Mutational analysis of a nanobody against a bacterial FlgD/Vpr Ig-like domain-containing protein

The nanobody covered a surface of strands and adjoining loops on its target, a bacterial FlgD/Vpr Ig-like domain-containing protein. The strands presented charged side chains among hydrophobic ones, and the loops added aromatic and sulfur-containing residues. All structures and binding effects were computed, not measured, and may be mistaken.

Target sequence: MMKPITALLFLMVLFAGCTSSSYPFDQVDTEFTFTYDLPENGVVNVVVLNCYMKNVRTLLTNNYQTAGNYSLTWNLRDEDGKRVPDGLYYIRIILEGNIIDTKLYEVY

Starting nanobody sequence: QVQLVESGGGLVQVGGSLRLSCVVSGSVPFFGMVGWYRQAPGKRREMVADIFFNGNADYAGSVKGRFTISRDNAKKTSYLQMNNVKPEDTGVYYCRLLPSSSYWGQGTQVTVSS

Co-folded model of the target and the binder:
């Protein structure tokens, strides 16, 4: 006989994003900067996904960049300006339509 | 001391099928996101498919509907089922394990011939 509180907490974990309390990810609790390397010139898109593969924020849209190292900032907010729920988030670096790198951060 | 070993590559005819495996061994702190990447001759390494620890997967548009990524968490293994292969699928296939510091395998060659 399970209590309703236990079932609710289980459902909230499923909808609030994914966490792993046993592994020390790169943790962020406020605006932070990350870097990426471009191996060649091209049009860049940078997107933030949650663990359900849903785009929560686009940081660069169709931005032409030359080969080199770049930095970019994310303020932990989605497209509506709301702080994202705590959990794991993936930042994808897309060059000419191809994903060339993915970075993983834990928001807490 | 994390090691990723790809296997299952080889020669396959156009329209055929091939199954790749990536076994993760050693002191793995978290069997997290596994990504499959490929590098064709003269091209940059690009994502083919990835699978998150919760089983959600994503695919490059060029392989969607033909390739299926899966994982066996007990064996710390990811599989890439390649169906209806095309010449454009030729390349070295790498697996990648993502916690914050990325680990890469050495790659397995896939060659699609007519």
């Amino acid at each position: 006989m399970m209590k309703p509180i236990t079932a609710l907490l289980f459902l909230m974990v499923l909808f609030a994003g994914c966490t792993s309390s046993s592994y020390p990810f790169d943790q962020v609790d406020t605006e932070f900067t990350f870097t990426y390397d471009l191996p060649e010139n091209g049009v860049v898109n940078v997107v933030v996904l949650n663990c359900y593969m849903k785009n929560v924020r686009t940081l660069l849209t169709n931005n032409y960049q030359t080969a080199g190292n770049y930095s970019l900032t994310w303020n932990l907010r989605d497209e509506d300006g709301k702080r994202v729920p705590d959990g794991l988030y993936y930042i994808r670096i897309i060059l000419e339509g191809n994903i060339i790198d993915t970075k993983l951060y834990e928001v807490y | 001391q994390v090691q990723l070993v790809e296997s299952g590559g080889g020669l396959v005819q156009v329209g055929g099928s091939l199954r790749l495996s990536c076994v993760v061994s050693g002191s793995v702190p978290f069997f997290g996101m596994v990504g499959w990447y490929r590098q064709a001759p003269g091209k940059r390494r690009e994502m083919v498919a990835d699978i998150f620890f919760n089983g959600n997967a994503d695919y490059a548009g060029s392989v969607k509907g033909r390739f299926t990524i899966s994982r066996d968490n007990a064996k710390k293994t990811s599989y890439l089922q390649m169906n209806n292969v095309k010449p454009e699928d030729t390349g070295v296939y790498y697996c990648r394990l993502l916690p914050s510091s990325s680990y890469w395998g050495q790659g397995t060659q896939v060659t699609v011939s007519s």

In the starting model, binder Asp50 and Asp58 in CDR2 formed salt bridges with target Arg92, and binder Arg96 in CDR3 paired with target Asp101. CDR1 and CDR3 both met the target loop around Tyr23, while CDR2 lay against target Cys51, Tyr52 and Met53. From the binder framework, Arg44 paired with target Glu40 and Met47 made a backbone hydrogen bond with target Ile99. Each step mutated the binder and was compared with the reference, the best design up to that point, beginning with the starting design.

Step 1. Pro29→Tyr in CDR1 lowered predicted affinity. The proline had rested against target Tyr23, which the tyrosine only grazed. The binder shifted, gaining some contacts but losing the backbone hydrogen bond between its Met47 and target Ile99. A compact, rigid residue may have fitted this site better than a large aromatic one.

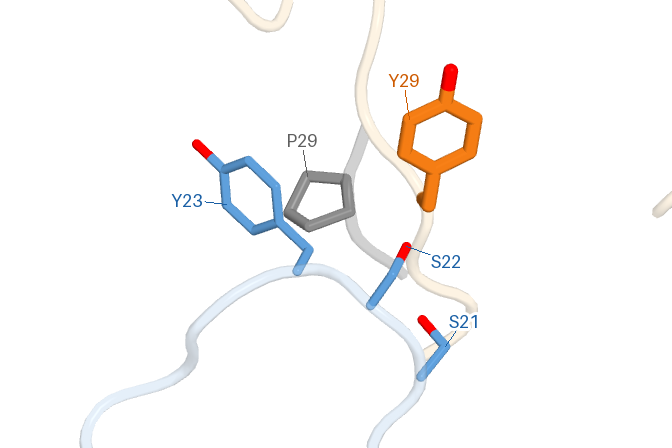
Pro29→Tyr beside target Ser21, Ser22 and Tyr23, with the old binder laid onto the new pose, the old side chain gray, the new one orange and target residues blue. These views use one predicted model apiece and draw its polar contacts as dashes; the text counts only contacts that most of the models share.

Step 2. Phe52→Tyr in CDR2, together with Pro99→Ala in CDR3, gave a large predicted loss. Binder Phe52 had contacted target Cys51 and Tyr90, and binder Pro99 had contacted target Tyr23. The variant could not be placed reliably on the target. An added hydroxyl in a largely nonpolar site or the loss of the proline ring could each have been costly, but their effects were not separated.

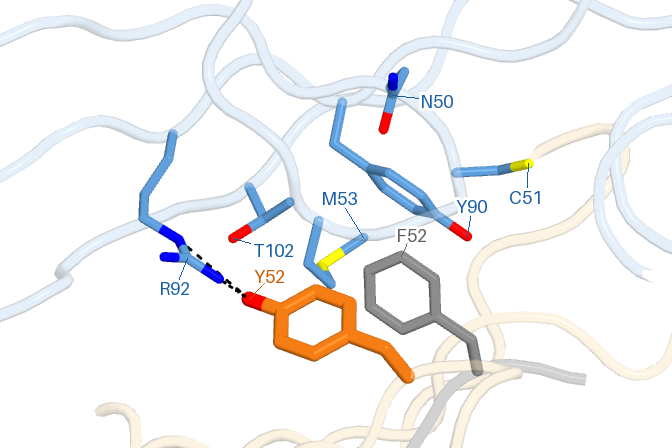
Phe52→Tyr among target Cys51, Met53, Tyr90 and Arg92.

Step 3. With Phe53→Tyr in CDR2, the design scored far below the reference. The phenylalanine had lain against target Leu88, and the variant had no dependable binding pose. Tyrosine differs only by a hydroxyl, so a polar group may have been poorly accommodated near the leucine, although no new contacts were available to confirm this.

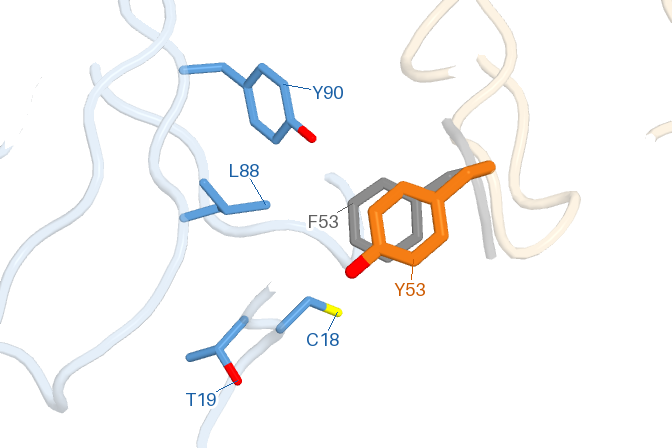
Phe53→Tyr near target Cys18, Thr19, Leu88 and Tyr90, with the variant laid onto the earlier design's pose.

Step 4. Asp58→Ala in CDR2 produced a predicted loss. The aspartate had formed a salt bridge with target Arg92 and touched target Met53, and without it the binder's placement became uncertain. Alanine has neither the charge nor the reach to pair with arginine, which suggested that this salt bridge mattered even with binder Asp50 still present.

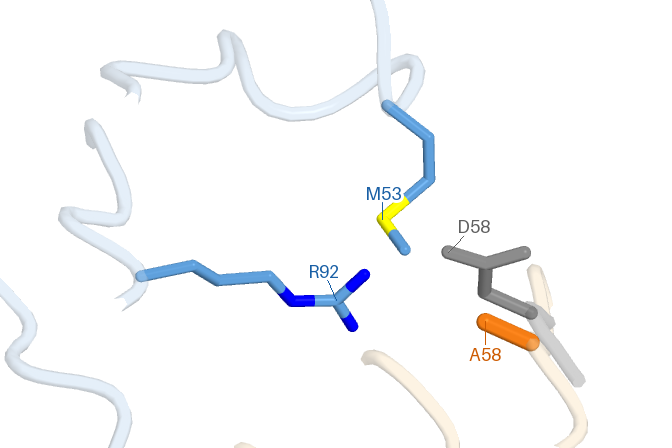
Asp58→Ala next to target Met53 and Arg92.

Step 5. Phe53→Val and Asp58→Asn were combined in CDR2, and predicted affinity was lower. The original residues had engaged target Leu88, Met53 and Arg92, whereas the variant yielded no trustworthy pose. Asparagine keeps the shape of aspartate without its charge, so the result agreed with step 4, but the smaller side chain at binder position 53 may also have contributed.

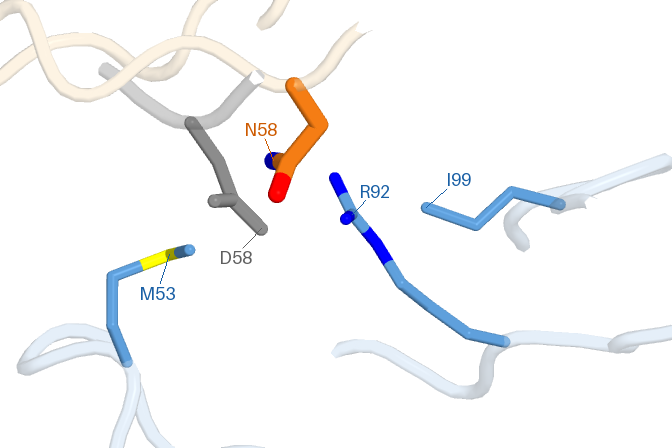
Asp58→Asn with target Met53, Arg92 and Ile99.

Step 6. Phe30→Val in CDR1 raised predicted affinity, and the variant became the reference. The phenylalanine had contacted target Ser20, Tyr23 and Phe25, whereas the valine kept only Tyr23. The contacts therefore did not explain the gain. One possibility was that a smaller hydrophobic side chain sat more easily against this aromatic loop.

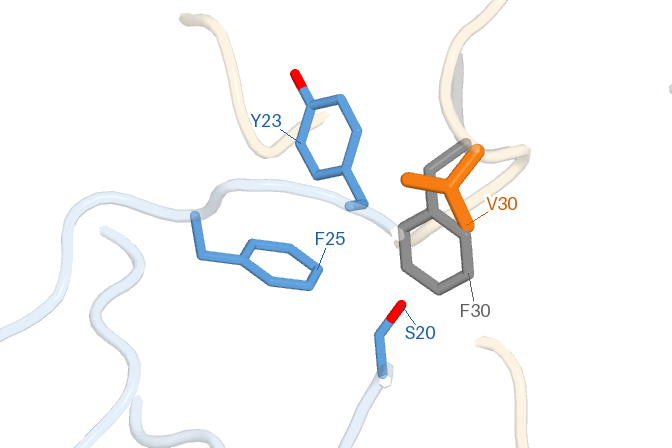
Phe30→Val beside target Ser20, Tyr23 and Phe25.

Step 7. Arg96→Met in CDR3 led to a large predicted loss. The arginine had made a salt bridge with target Asp101 and a hydrogen bond to the backbone of target Thr102. Methionine is also long and flexible but can replace neither interaction, which probably explained why no well-defined complex emerged.

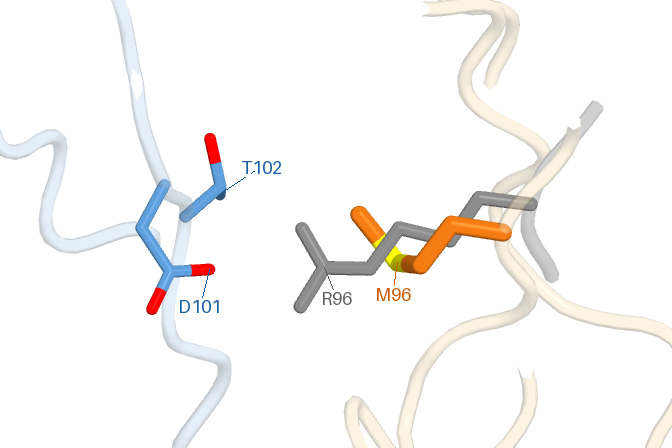
Arg96→Met opposite target Asp101 and Thr102.

Step 8. Pro99→Leu in CDR3 scored above the reference and was carried forward with Val30. The proline had touched only target Tyr23, while the leucine reached target Phe25 as well. Binder Phe53 also came against Phe25, and binder Ser100 gained hydrogen bonding to Tyr23. Leucine probably covered the aromatic rings more fully, and removing proline's backbone restraint may have helped the neighbouring serine into position.

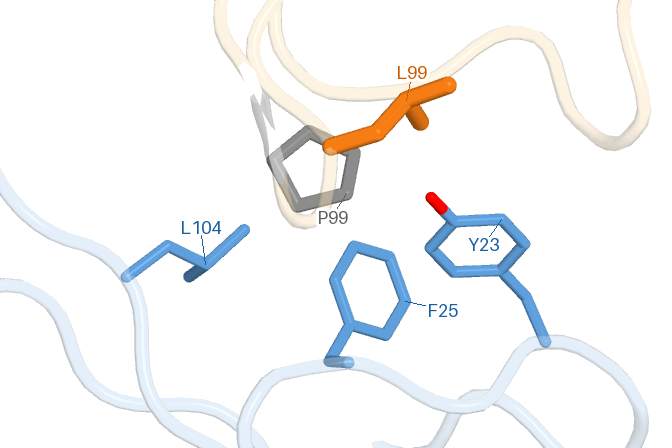
Pro99→Leu with target Tyr23, Phe25 and Leu104.

Step 9. After Ser100→Arg in CDR3, predicted affinity was lower. The serine had lain against target Tyr23 and hydrogen-bonded to it, but the arginine found no lasting partner. Binder Leu99 also lost target Phe25, and binder Asn56 lost its hydrogen bond to the backbone of target Cys51. A short polar side chain appeared better suited to this close approach than a long, charged one.

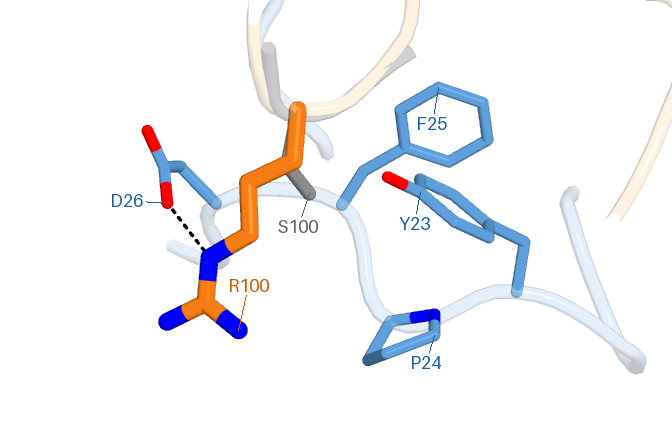
Ser100→Arg along target Tyr23, Pro24, Phe25 and Asp26.

Step 10. Asp50→Leu in CDR2 and Ser100→Leu in CDR3 together scored far below the reference. The pair removed side chains that had formed a salt bridge with target Arg92 and hydrogen-bonded to target Tyr23, and the resulting pose was unreliable. A leucine side chain can serve neither polar role, so either mutation or both could have been responsible.

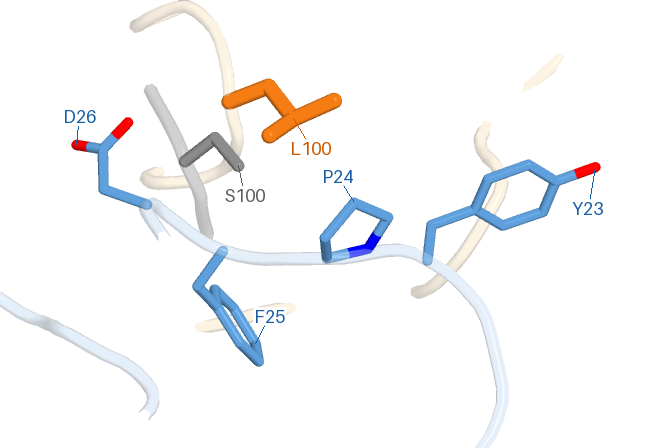
Ser100→Leu near target Tyr23, Pro24, Phe25 and Asp26.

Step 11. Phe53→Tyr with Asn54→Arg, both in CDR2, left predicted affinity much lower. Binder Phe53 had contacted target Phe25 and Leu88, whereas the tyrosine merely brushed target Cys18. The arginine replaced the asparagine's faint contacts with a hydrogen bond to the backbone of target Gly17, but binder Phe52, Leu99 and Ser100 all lost interactions. The tyrosine was a plausible cause given step 3, while the arginine's own effect remained unknown.

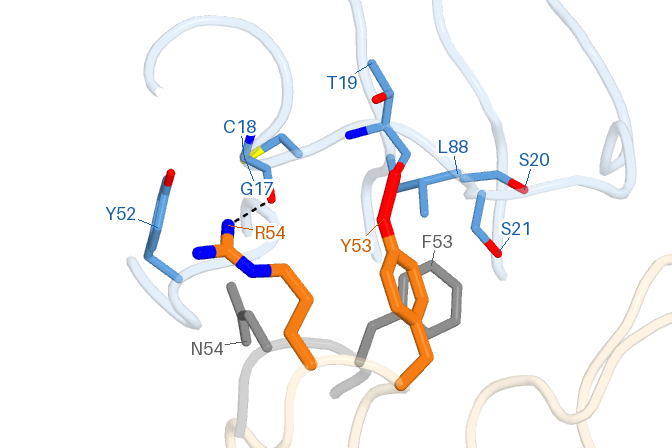
Phe53→Tyr and Asn54→Arg among target Gly17, Cys18, Tyr52 and Leu88.

Step 12. Phe52→Leu in CDR2 left predicted affinity essentially unchanged, and the reference was kept. The leucine preserved contact with target Cys51 and Tyr90 and exchanged target Leu88 for Met53. Elsewhere, binder Met33 lost target Thr102, and binder Ser100 lost its hydrogen bonding to target Tyr23. An aromatic ring thus seemed dispensable here if the side chain stayed hydrophobic.

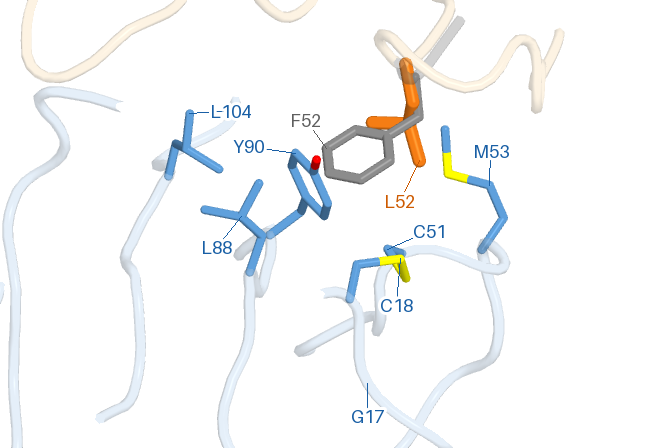
Phe52→Leu among target Cys51, Met53, Leu88 and Tyr90.

Step 13. The CDR2 pair Asp50→Ala and Asn56→Thr brought a large predicted loss. The aspartate had paired with target Arg92, and the asparagine had hydrogen-bonded to the backbone of target Cys51. No credible pose was obtained for the variant. As in step 10, the missing salt bridge was a likely cause, but the accompanying mutation prevented a firm assignment.

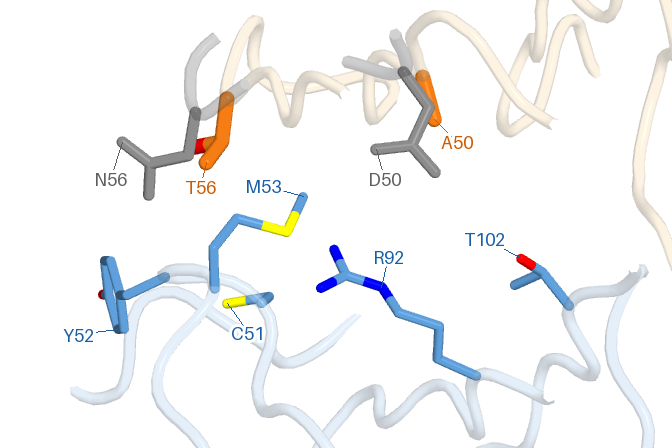
Asp50→Ala and Asn56→Thr with target Cys51, Tyr52, Met53 and Arg92.

Step 14. Pro29→Lys in CDR1 and Leu99→Thr in CDR3 sharply lowered predicted affinity. Both original residues had rested on target Tyr23, and the leucine on target Phe25 too. The lysine made no stable contact, the threonine scarcely reached Phe25, and binder Ser100 no longer hydrogen-bonded to Tyr23. Taken together, the mutations suggested that these aromatic rings were better matched by nonpolar side chains.

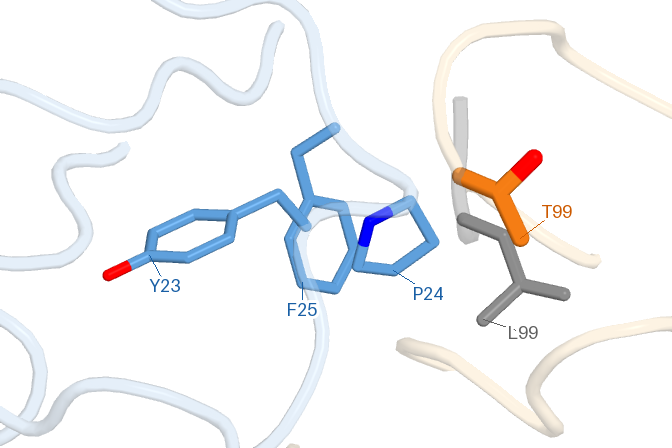
Leu99→Thr beside target Tyr23, Pro24 and Phe25.

Step 15. Arg96→Thr in CDR3 scored far below the reference. The arginine's bonds to target Asp101 and Thr102 disappeared, and the threonine had no consistent partner. CDR3 contacts rearranged: binder Leu99 left target Tyr23 and formed a backbone hydrogen bond with target Leu104, which binder Leu98 no longer touched. Alongside step 7, this implied that neither length nor polarity alone could substitute for arginine.

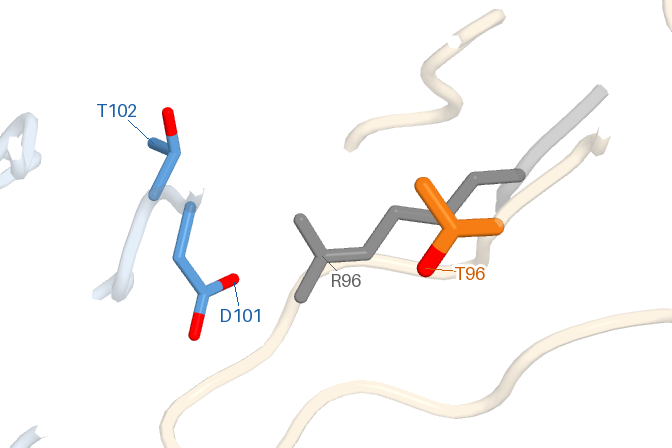
Arg96→Thr opposite target Asp101 and Thr102.

Step 16. Asn54→Gln and Asn56→Leu in CDR2 gave a predicted gain, and both entered the reference. Binder position 54 remained at the fringe of the interface. At binder position 56, a hydrogen bond to the backbone of target Cys51 gave way to packing against target Tyr52 and Met53. Among other adjustments, binder Phe52 moved from target Leu88 to Met53, binder Phe53 left target Phe25, and binder Ser100 bonded to the backbone of target Asp26. The leucine's hydrophobic contact was a plausible source of the gain, although neither mutation was tested alone.

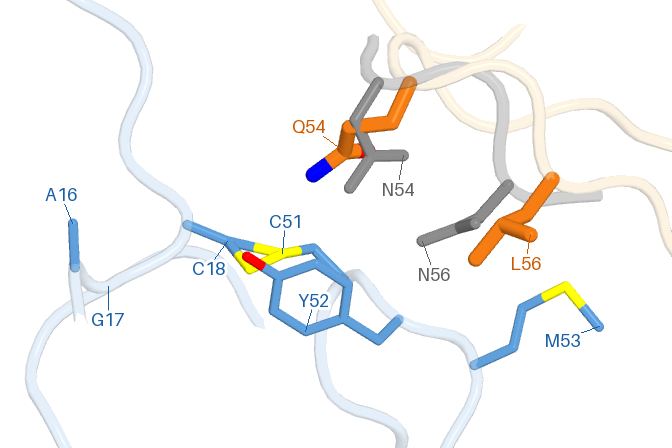
Asn54→Gln and Asn56→Leu near target Cys18, Cys51, Tyr52 and Met53.

Step 17. Phe52→Leu, now made alongside binder Gln54 and Leu56, raised predicted affinity and was retained. The leucine contacted target Cys51, Met53 and Tyr90, just as the phenylalanine had. Binder Met33 again lost target Thr102, but binder Gln54 gained a hydrogen bond to the backbone of Cys51. The smaller side chain may have let the glutamine settle against the target, which would explain why the same mutation had been neutral in step 12.

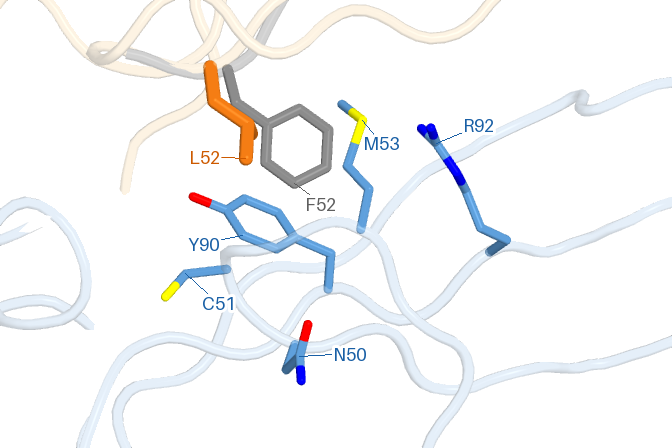
Phe52→Leu with target Cys51, Met53, Tyr90 and Arg92.

Step 18. With Asp50→Ser in CDR2 and Leu98→Tyr in CDR3, predicted affinity was much lower. The aspartate had paired with target Arg92, and the leucine had lain across target Thr102 and Leu104. The variant's position on the target could not be resolved with confidence. Loss of the charge, crowding by the larger ring, or both may have accounted for this.

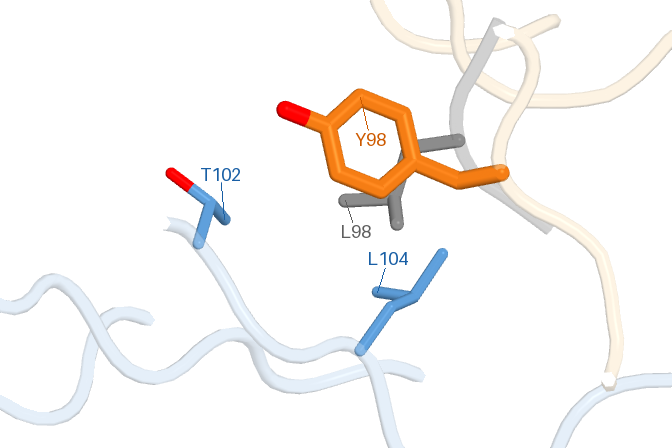
Leu98→Tyr beside target Thr102 and Leu104.

The best design overall came from step 17 and carried Phe30→Val, Phe52→Leu, Asn54→Gln, Asn56→Leu and Pro99→Leu. Its predicted affinity was far higher than that of the starting design, and its interface was modelled with confidence.

Final nanobody sequence: QVQLVESGGGLVQVGGSLRLSCVVSGSVPVFGMVGWYRQAPGKRREMVADILFQGLADYAGSVKGRFTISRDNAKKTSYLQMNNVKPEDTGVYYCRLLLSSSYWGQGTQVTVSS

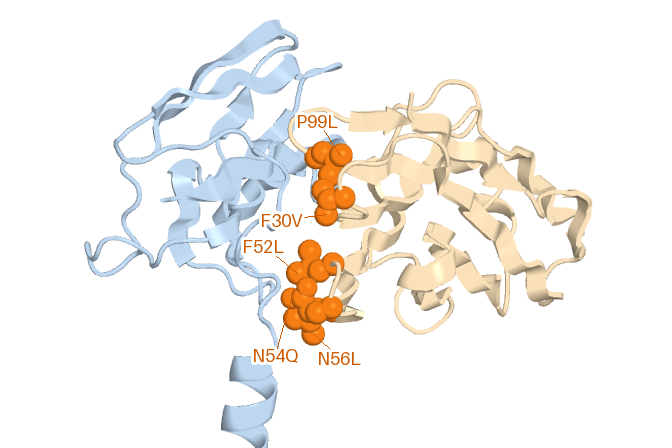
The whole final complex, with the target pale blue, the binder pale orange and the side chains that differ from the start shown as orange spheres.

The predictions favored a binder that matched the charges on the target's strands: Asp50 and Asp58 facing target Arg92, and Arg96 facing target Asp101. Single mutations supported this at binder positions 58 and 96, whereas position 50 was only ever changed together with another. Binder Leu98 covered target Thr102 and Leu104. Framework residues Arg44, Glu46 and Met47 extended the interface but were never varied.

Against the target's loops, the predictions favored small to medium hydrophobic side chains. Binder Pro29, Val30 and Leu99 gathered around target Tyr23, with Leu99 also reaching target Phe25, while binder Leu52 and Leu56 together covered target Cys51, Tyr52, Met53 and nearby Tyr90. The neutral polar side chains of binder Gln54 and Ser100 supplied hydrogen bonds to the target backbone.

The changes to avoid, on these predictions, were removal of the charges at binder positions 50, 58 and 96, tyrosine at 29 or 53, and arginine at 100. Tyrosine at 52 or 98, lysine at 29, alanine or threonine at 99 and leucine at 100 were also suspect, although each appeared only in a pair of mutations.